# Minibinder variants against a DUF3558 domain-containing protein

The starting design is a 63-residue helical minibinder that rests its third helix across the strands of an Amycolatopsis DUF3558 domain-containing protein, with its second helix against neighboring loops.

Target sequence: MGCGFGEVLDAPPVRALTGPAIPVAPVQDPLPLDSFNVDPCGVLDRAEVAALIADPPDKVKAERYSFGYDRACKWDQFRAGSLTVGIPRAATGSLEERVDQHKRDPSKFSHWRELSISGLPAVEQVGNPPAFEYNGSTLKACTVEVGVTDTELLEFRYSQVNDAKSQYWGDDRCAVALKAAEFVIGNLRGR

Starting binder: LKGRAMLLKVLRESRKAAREAGSENAQSYSNYITLAKNAQTQEELEVLIYTVMEYLQSVWERQ

Backbone model:
């Protein structure tokens, strides 16, 4: 009878596999969003939540989230970290439009990296300033956006408040967002 | 509680914009307004503030 049976990770998660940037349009292998649209909170299982946010995952609240998204889920462990996966509301539309926004004003970002993940075009980004201050609290986030069709993107945003640290990732918020994208893309392709 | 008035202002302005755009988000803002008005602890209010902070940062990044 060994320890570690079940829900607890035995080793830290492996970083997402990323590749060089690929054209943001046309998207060659569009990602089906049917199961995300039906149940956005079902696109990560318990082990994936543990890897991304907290182990044990029963302290993480997952709930539908609607601020600025047509469809989204937010996984949150108060004061530790928060992951949102969603389809941004129509003002942004596509990854191509997002890249054009960056070209018009690159100073909006302190970090911008075009890449590919799971064969899809993506952008990893941090705003400028990289920290948002409100009422004595500080928020820092990293956002990964994936071009899932020529007209749609899926957004992965991980945020932390007041110097909170992830159990496995510390303050590497971009690593969390990339790993979430890898998990969710894989899950949506197998559904 | 610290930050309630500003939170309510932001939520009410966002709700007005959502209603004008025909957005389904208008009901979400109404729900958060109710929660913000009824928060009894600083922790309860901070959960709501952090949710709005995430939204504001996202909007800023996309201007």
């Amino acid at each position: 009878m060994g320890c570690g049976f079940g829900e607890v990770l035995d080793a830290p998660p492996v970083r997402a596999l990323t590749g060089p940037a690929i054209p943001v349009a046309p998207v060659q292998d569009p990602l089906p969003l049917d199961s995300f649209n039906v149940d956005p909170c079902g696109v990560l299982d318990r082990a994936e939540v543990a890897a991304l946010i907290a182990d044990p995952p029963d302290k993480v609240k997952a709930e539908r989230y609607s601020f600025g998204y047509d469809r989204a889920c937010k996984w949150d462990q108060f004061r530790a970290g928060s992951l949102t996966v969603g389809i941004p509301r129509a003002a942004t539309g596509s990854l191509e439009e997002r890249v054009d926004q960056h070209k018009r004003d690159p100073s909006k970002f302190s970090h911008w990296r075009e890449l590919s993940i799971s064969g899809l075009p993506a952008v990893e980004q941090v705003g400028n300033p990289p920290a948002f201050e409100y009422n004595g609290s500080t928020l820092k986030a990293c956002t990964v956006e994936v071009g899932v069709t020529d007209t749609e993107l899926l957004e992965f945003r991980y945020s932390q408040v007041n110097d909170a640290k992830s159990q496995y990732w510390g303050d590497d918020r971009c690593a969390v967002a990339l790993k979430a994208a890898e998990f969710v893309i894989g899950n949506l392709r197998g559904r | 509680l610290k930050g309630r008035a500003m939170l309510l202002k932001v939520l009410r302005e966002s709700r007005k914009a959502a209603r004008e755009a025909g957005s389904e988000n208008a009901q979400s803002y109404s729900n958060y307004i109710t929660l913000a008005k009824n928060a009894q602890t600083q922790e309860e209010l901070e959960v709501l503030i952090y949710t709005v902070m995430e939204y504001l940062q996202s909007v800023w990044e996309r201007q």

Binder helix 3 runs from the target's Phe78 and Arg79, past Leu139 and Arg157, to Arg98, while helix 2 meets the target's Phe67. All structures, and all judgments of stronger, weaker or unchanged binding, are computed rather than measured. Each variant is built on and compared with the template, the best design so far. Mutations always refer to the binder.

## Val47Lys and Arg62His

With Val47Lys and Arg62His in place, predicted binding rises. Binder Arg62 pairs with the target's Glu145 and Glu155 but lies near its positive Arg98. His62 hydrogen-bonds to both glutamates, plausibly with less repulsion, and gains a backbone hydrogen bond to target Gln101. Lys47 touches target Phe78 as valine does. Neither mutation can be credited alone, and the pair becomes the template.

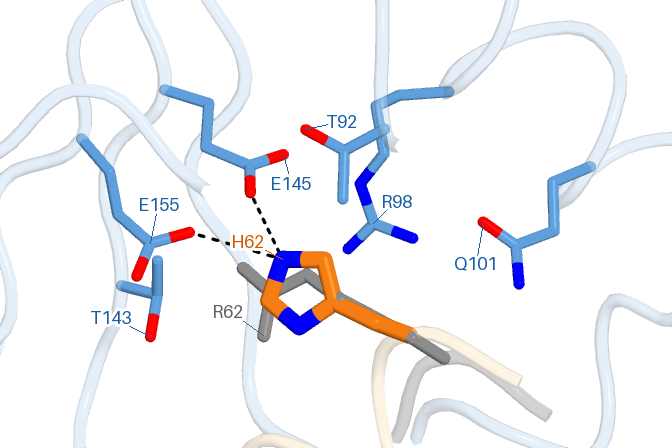
Arg62His, with the old side chain gray, the new one orange, and target residues including Arg98, Glu145 and Glu155 blue. In every panel, a dashed line is a polar contact in that particular model; the text goes by what most predictions agree on, which may be fewer bonds.

## Tyr32Glu, Lys47Val, Glu54His and Glu61Trp

Once Tyr32Glu, Lys47Val, Glu54His and Glu61Trp are introduced, the binder is predicted to bind far more loosely. No reliable placement emerges. The template's Glu54 and Glu61 form salt bridges with target Lys74 and Arg157, so removing both acids is a possible cause.

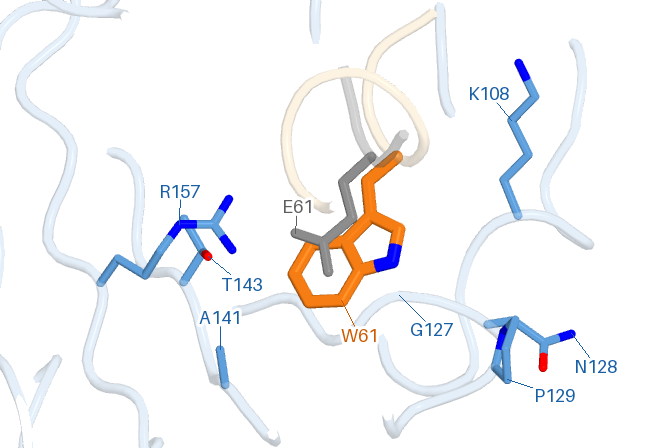
Glu61Trp near target Lys108, Gly127 and Arg157.

## Val10Glu, Tyr50Phe, Met53Arg and Glu61Asp

For Val10Glu, Tyr50Phe, Met53Arg and Glu61Asp, the computed verdict is strongly unfavorable. The bound arrangement is uncertain. Template Val10 and Met53 both touch target Tyr134, and charges may suit that aromatic surface poorly, although no mutation is isolated here.

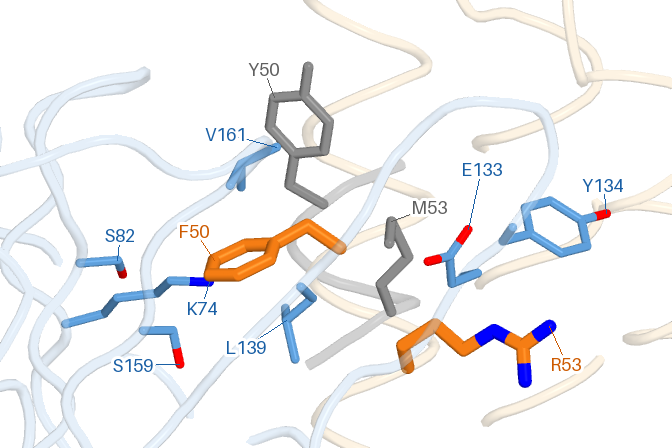
Met53Arg and Tyr50Phe among target Tyr134, Leu139 and Val161.

## Met53Ile

With Met53Ile in place, predicted binding falls. Methionine reaches target Phe132, Tyr134, Ser137, Thr138 and Leu139, whereas the shorter, branched isoleucine keeps only the aromatic residues. Binder Glu43 and Glu46 also lose hold of the target's Phe78 loop. A long, flexible, nonpolar side chain seems to fit best.

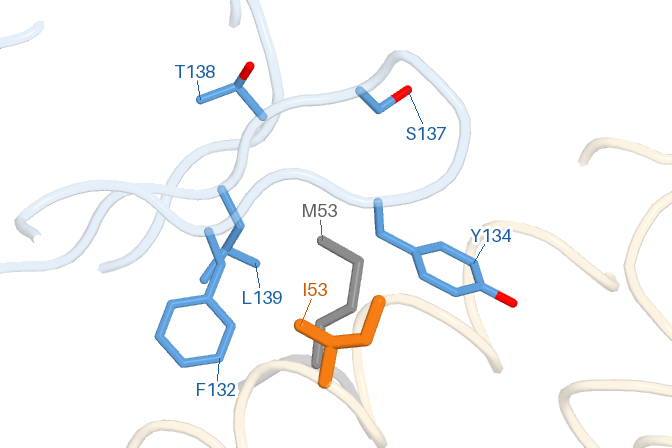
Met53Ile beside target Phe132, Tyr134, Ser137, Thr138 and Leu139.

## Glu46His

Once Glu46His is introduced, the binder is expected to bind far more loosely. Template Glu46 lies against target Phe78 and forms a salt bridge with Arg79. A mostly neutral histidine probably cannot replace that pairing, but the complex is too uncertain to inspect.

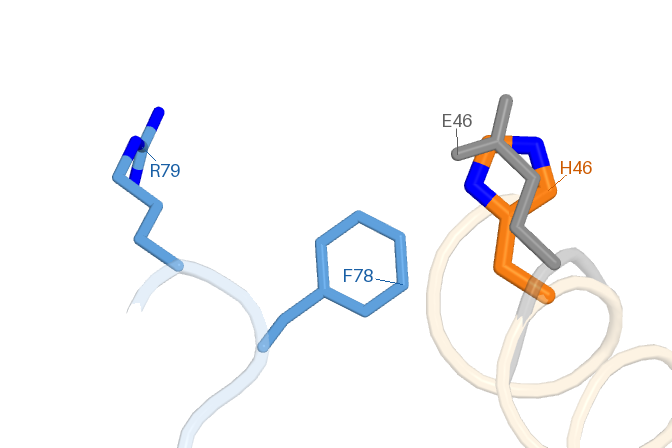
Glu46His next to target Phe78 and Arg79.

## Lys47Trp

For Lys47Trp, the computed verdict is unfavorable. Tryptophan trades lysine's contact with target Phe78 for a hydrogen bond to Asp76, and the binder's C-terminal end loses backbone hydrogen bonds to target Arg98 and Gln101. The bulky ring may shift the helix.

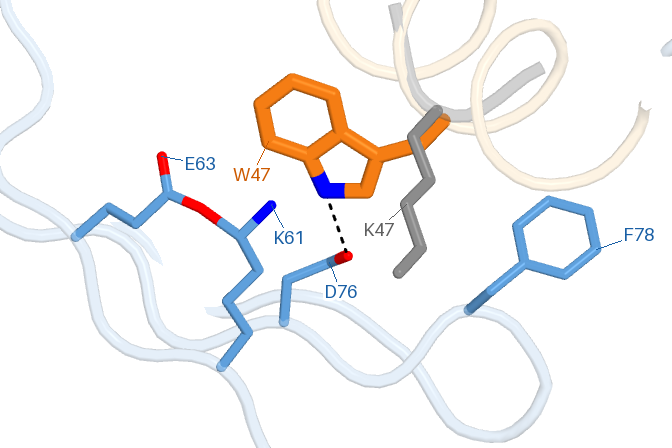
Lys47Trp with target Asp76 and Phe78.

## Glu46Gly and Gln57Met

With Glu46Gly and Gln57Met in place, predicted binding falls. Gly46 has no side chain to pair with target Arg79. Met57 gives up glutamine's hydrogen bond to target Arg157, keeps Phe132 and spreads onto Leu139, Lys140 and Ala141. Binder Tyr50 also gains contacts, but the additions apparently do not offset the losses.

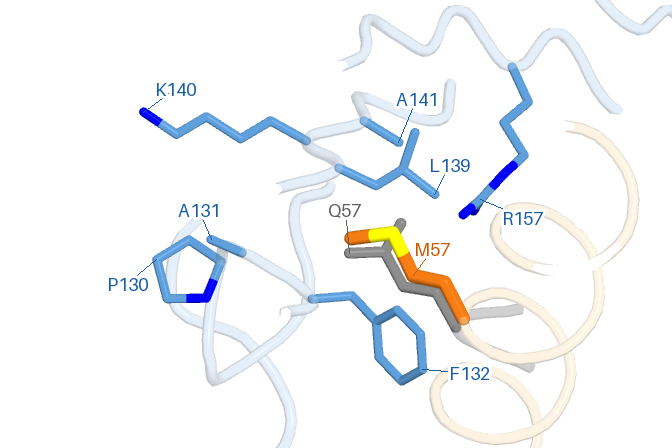
Gln57Met among target Phe132, Leu139, Lys140, Ala141 and Arg157.

## Glu46Tyr

Once Glu46Tyr is introduced, the binder is predicted to bind more loosely. Tyrosine finds no lasting partner to replace the salt bridge with target Arg79, and binder Glu43 and Lys47 come away from target Phe78. The acid may therefore anchor this whole end of helix 3.

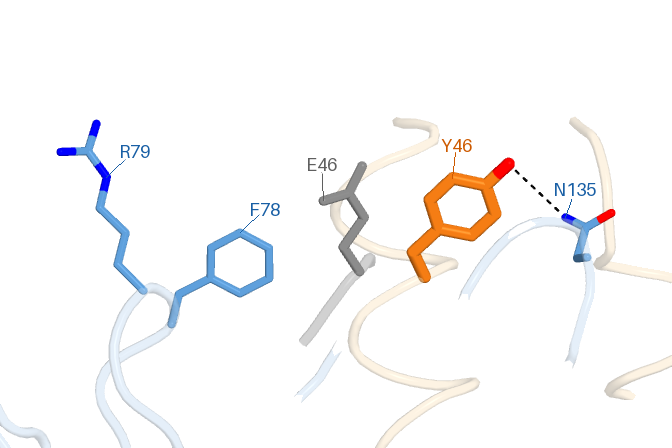
Glu46Tyr near target Phe78, Arg79 and Asn135.

## Ser28Met, Glu46Met, Ser58Tyr and Gln63His

For Ser28Met, Glu46Met, Ser58Tyr and Gln63His, the computed verdict is strongly unfavorable. The binder cannot be placed dependably. The acid facing target Arg79 is gone again, and tyrosine might crowd target Glu155 and Arg157, which the small Ser58 only grazes.

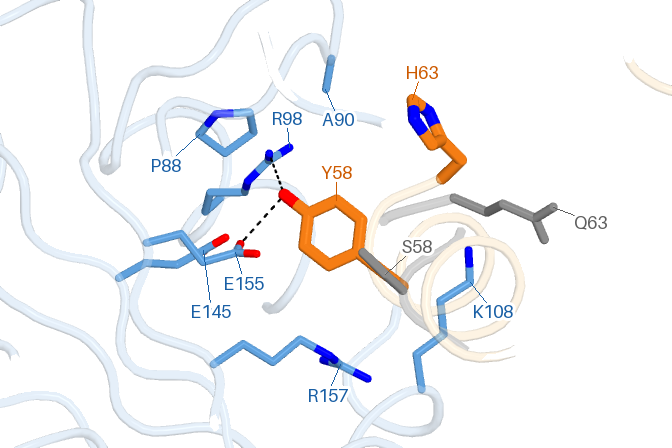
Ser58Tyr and Gln63His with target Arg98, Lys108, Glu155 and Arg157.

## Leu7Ser, Glu43Gln, Tyr55Arg and Leu56Val

With Leu7Ser, Glu43Gln, Tyr55Arg and Leu56Val in place, predicted binding falls sharply. Template Tyr55 covers target Phe67 and Gly68, and Leu56 rests on target Phe132. A charged and a shorter replacement could weaken this packing, though there is no trustworthy complex to confirm it.

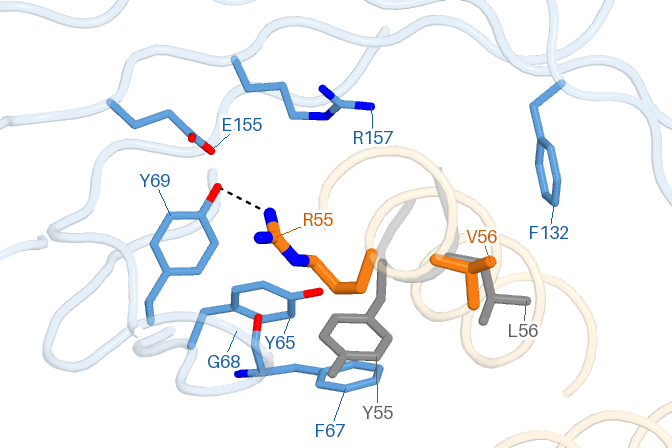
Tyr55Arg and Leu56Val beside target Phe67, Gly68 and Phe132.

## Tyr32Glu and Lys47Leu

Once Tyr32Glu and Lys47Leu are introduced, the binder is expected to bind more loosely. Glu32 still touches target Phe67 but offers it no aromatic ring. Leu47 moves from target Phe78 to Asp76, and binder Tyr50 also leaves Phe78. Poorer coverage of either phenylalanine could explain the decline.

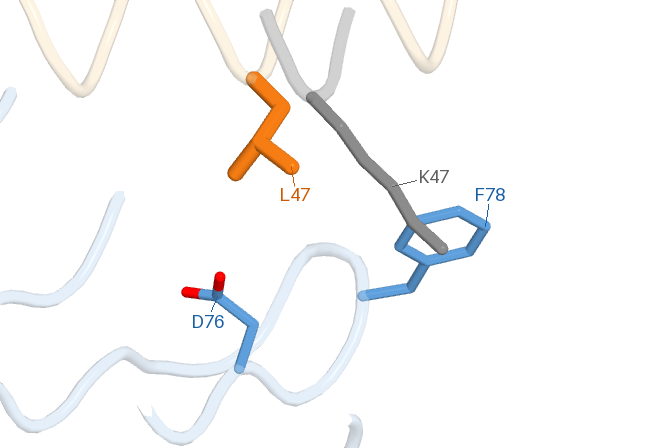
Lys47Leu next to target Asp76 and Phe78.

## Ser28Asp

For Ser28Asp, the computed verdict is strongly favorable. Aspartate keeps serine's contact with target Phe67 and adds a hydrogen bond to the Gly68 backbone and a salt bridge with Arg89. On the binder, Asn31 now reaches target Phe67 as Tyr29 leaves it, and Tyr32 hydrogen-bonds to target Tyr65. The short acid appears to fasten helix 2 to these loops. This variant becomes the template.

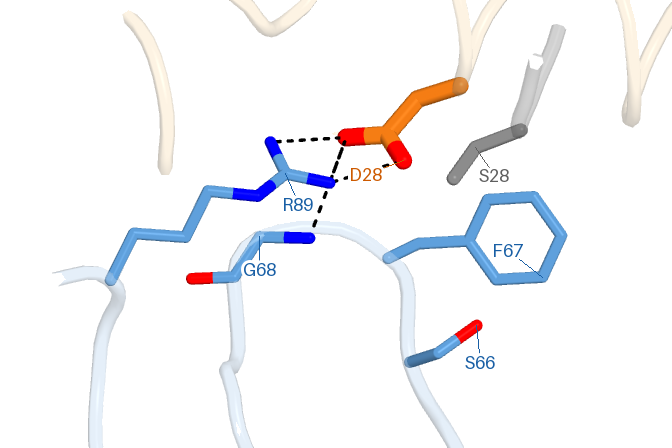
Ser28Asp with target Ser66, Phe67, Gly68 and Arg89.

## Asn31Asp, Met53Arg, Tyr55Phe and Gln57Arg

With Asn31Asp, Met53Arg, Tyr55Phe and Gln57Arg in place, predicted binding falls steeply. No convincing binding mode is found. Judging from the template, Arg53 would bring charge to a largely nonpolar patch, and Arg57 could repel target Arg157, glutamine's hydrogen-bond partner. The individual effects are unresolved.

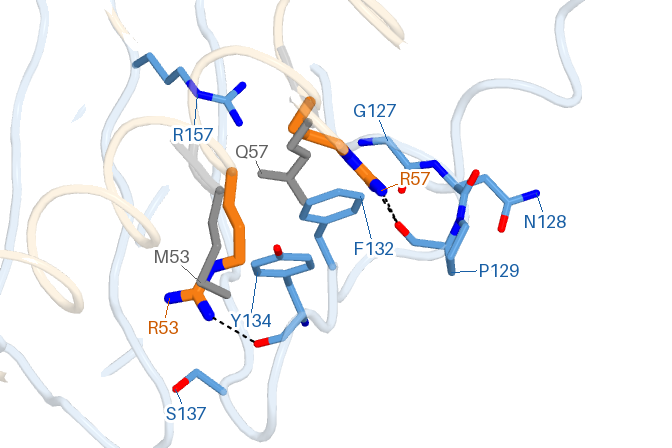
Met53Arg and Gln57Arg near target Phe132, Tyr134 and Arg157.

## Glu24Pro, Thr51Asp, Glu54Asp and Trp60Lys

Once Glu24Pro, Thr51Asp, Glu54Asp and Trp60Lys are introduced, the binder is predicted to bind more tightly. Where threonine simply touches target Tyr65, Asp51 also hydrogen-bonds to it and pairs with target Lys74. Asp54 keeps glutamate's links to target Lys74 and Ser159 and adds a salt bridge with Arg157.

These gains may outweigh the losses: Pro24 cannot keep the salt bridge with target Arg89, and Lys60 lacks tryptophan's hydrogen bonds to target Lys108 and Asn128. The credit belongs to the set, and all four mutations enter the template.

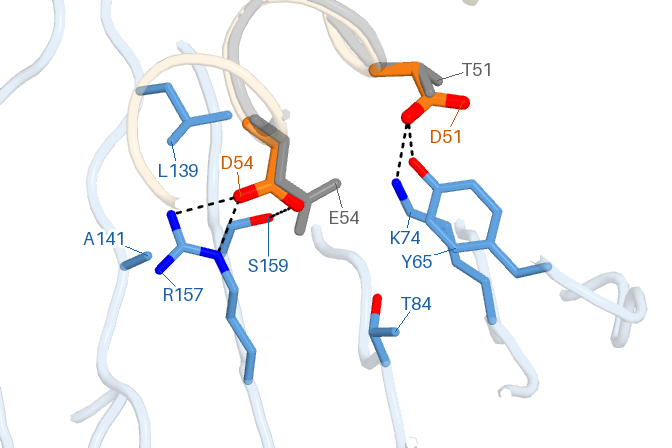
Glu54Asp and Thr51Asp among target Tyr65, Lys74, Arg157 and Ser159.

## Asp28Gln and Tyr50Ala

For Asp28Gln and Tyr50Ala, the computed verdict is strongly unfavorable. Neutral Gln28 hydrogen-bonds to the target's Ser66 backbone but loses the links to Gly68 and Arg89. Tyr50 engages target Phe78, Arg79, Val161 and Asn162, whereas alanine only brushes Leu139 and Val161. Both helices seem to lose an anchor at once.

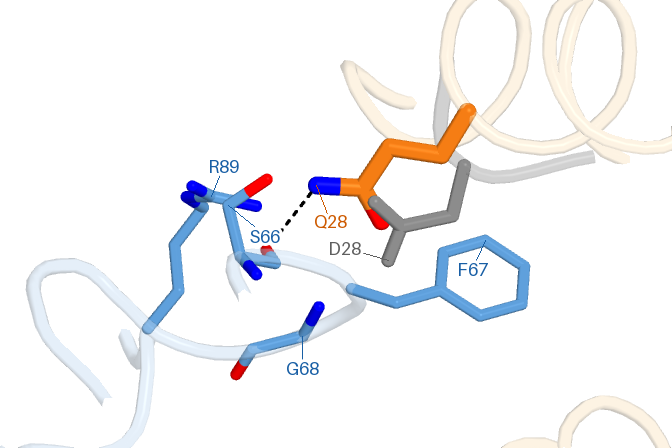
Asp28Gln beside target Ser66, Phe67, Gly68 and Arg89.

## Met6Pro and Lys47Gln

With Met6Pro and Lys47Gln in place, predicted binding stays about level. Pro6 gives up most of methionine's contact with target Tyr134 and Asn135, while binder Val10 picks up Tyr134. Gln47 hydrogen-bonds to target Asp76 and, unlike tryptophan or leucine, stays against Phe78, which may be why it is tolerated. The template is unchanged.

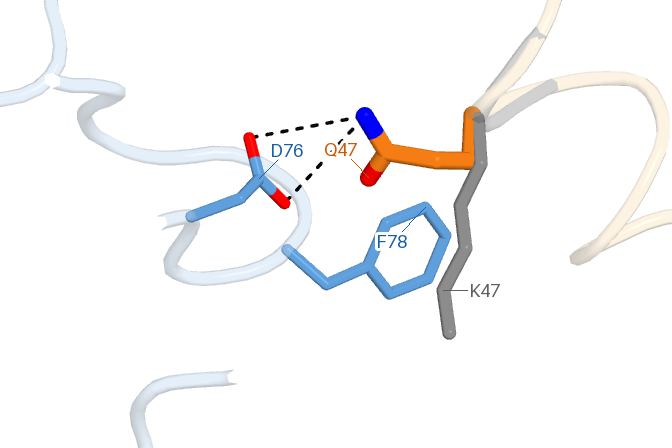
Lys47Gln with target Asp76 and Phe78.

## The final design and what the target wants

The best design carries Glu24Pro, Ser28Asp, Val47Lys, Thr51Asp, Glu54Asp, Trp60Lys and Arg62His, and is predicted to bind far better than the start.

Final binder: LKGRAMLLKVLRESRKAAREAGSPNAQDYSNYITLAKNAQTQEELEKLIYDVMDYLQSVKEHQ

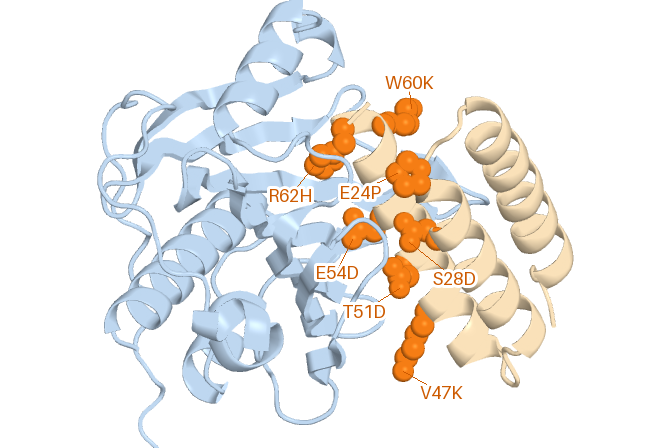
The final complex, with the target pale blue, the binder pale orange and side chains that differ from the start as orange spheres.

The predictions favor acids facing the target's positive residues. Single mutations support binder Asp28 opposite target Arg89 and binder Glu46 opposite target Arg79. Binder Asp51, Asp54 and Glu61 around target Lys74 and Arg157 fit the same pattern, though their evidence comes from combined mutations. The same caveat applies to binder His62, a mostly neutral hydrogen-bond partner for target Glu145 and Glu155.

Between these charges, the predictions favor covering the target's aromatic rings: a flexible, nonpolar Met53 against target Phe132 and Tyr134, a large Tyr50 and a slender lysine or glutamine at 47 against target Phe78, and aromatic Tyr32 and Tyr55 against target Phe67. They disfavor removing the acid at binder position 46, isoleucine at 53 and tryptophan at 47. Combinations that put arginine at 53, 55 or 57, or shrink Tyr50 to alanine, also fare poorly.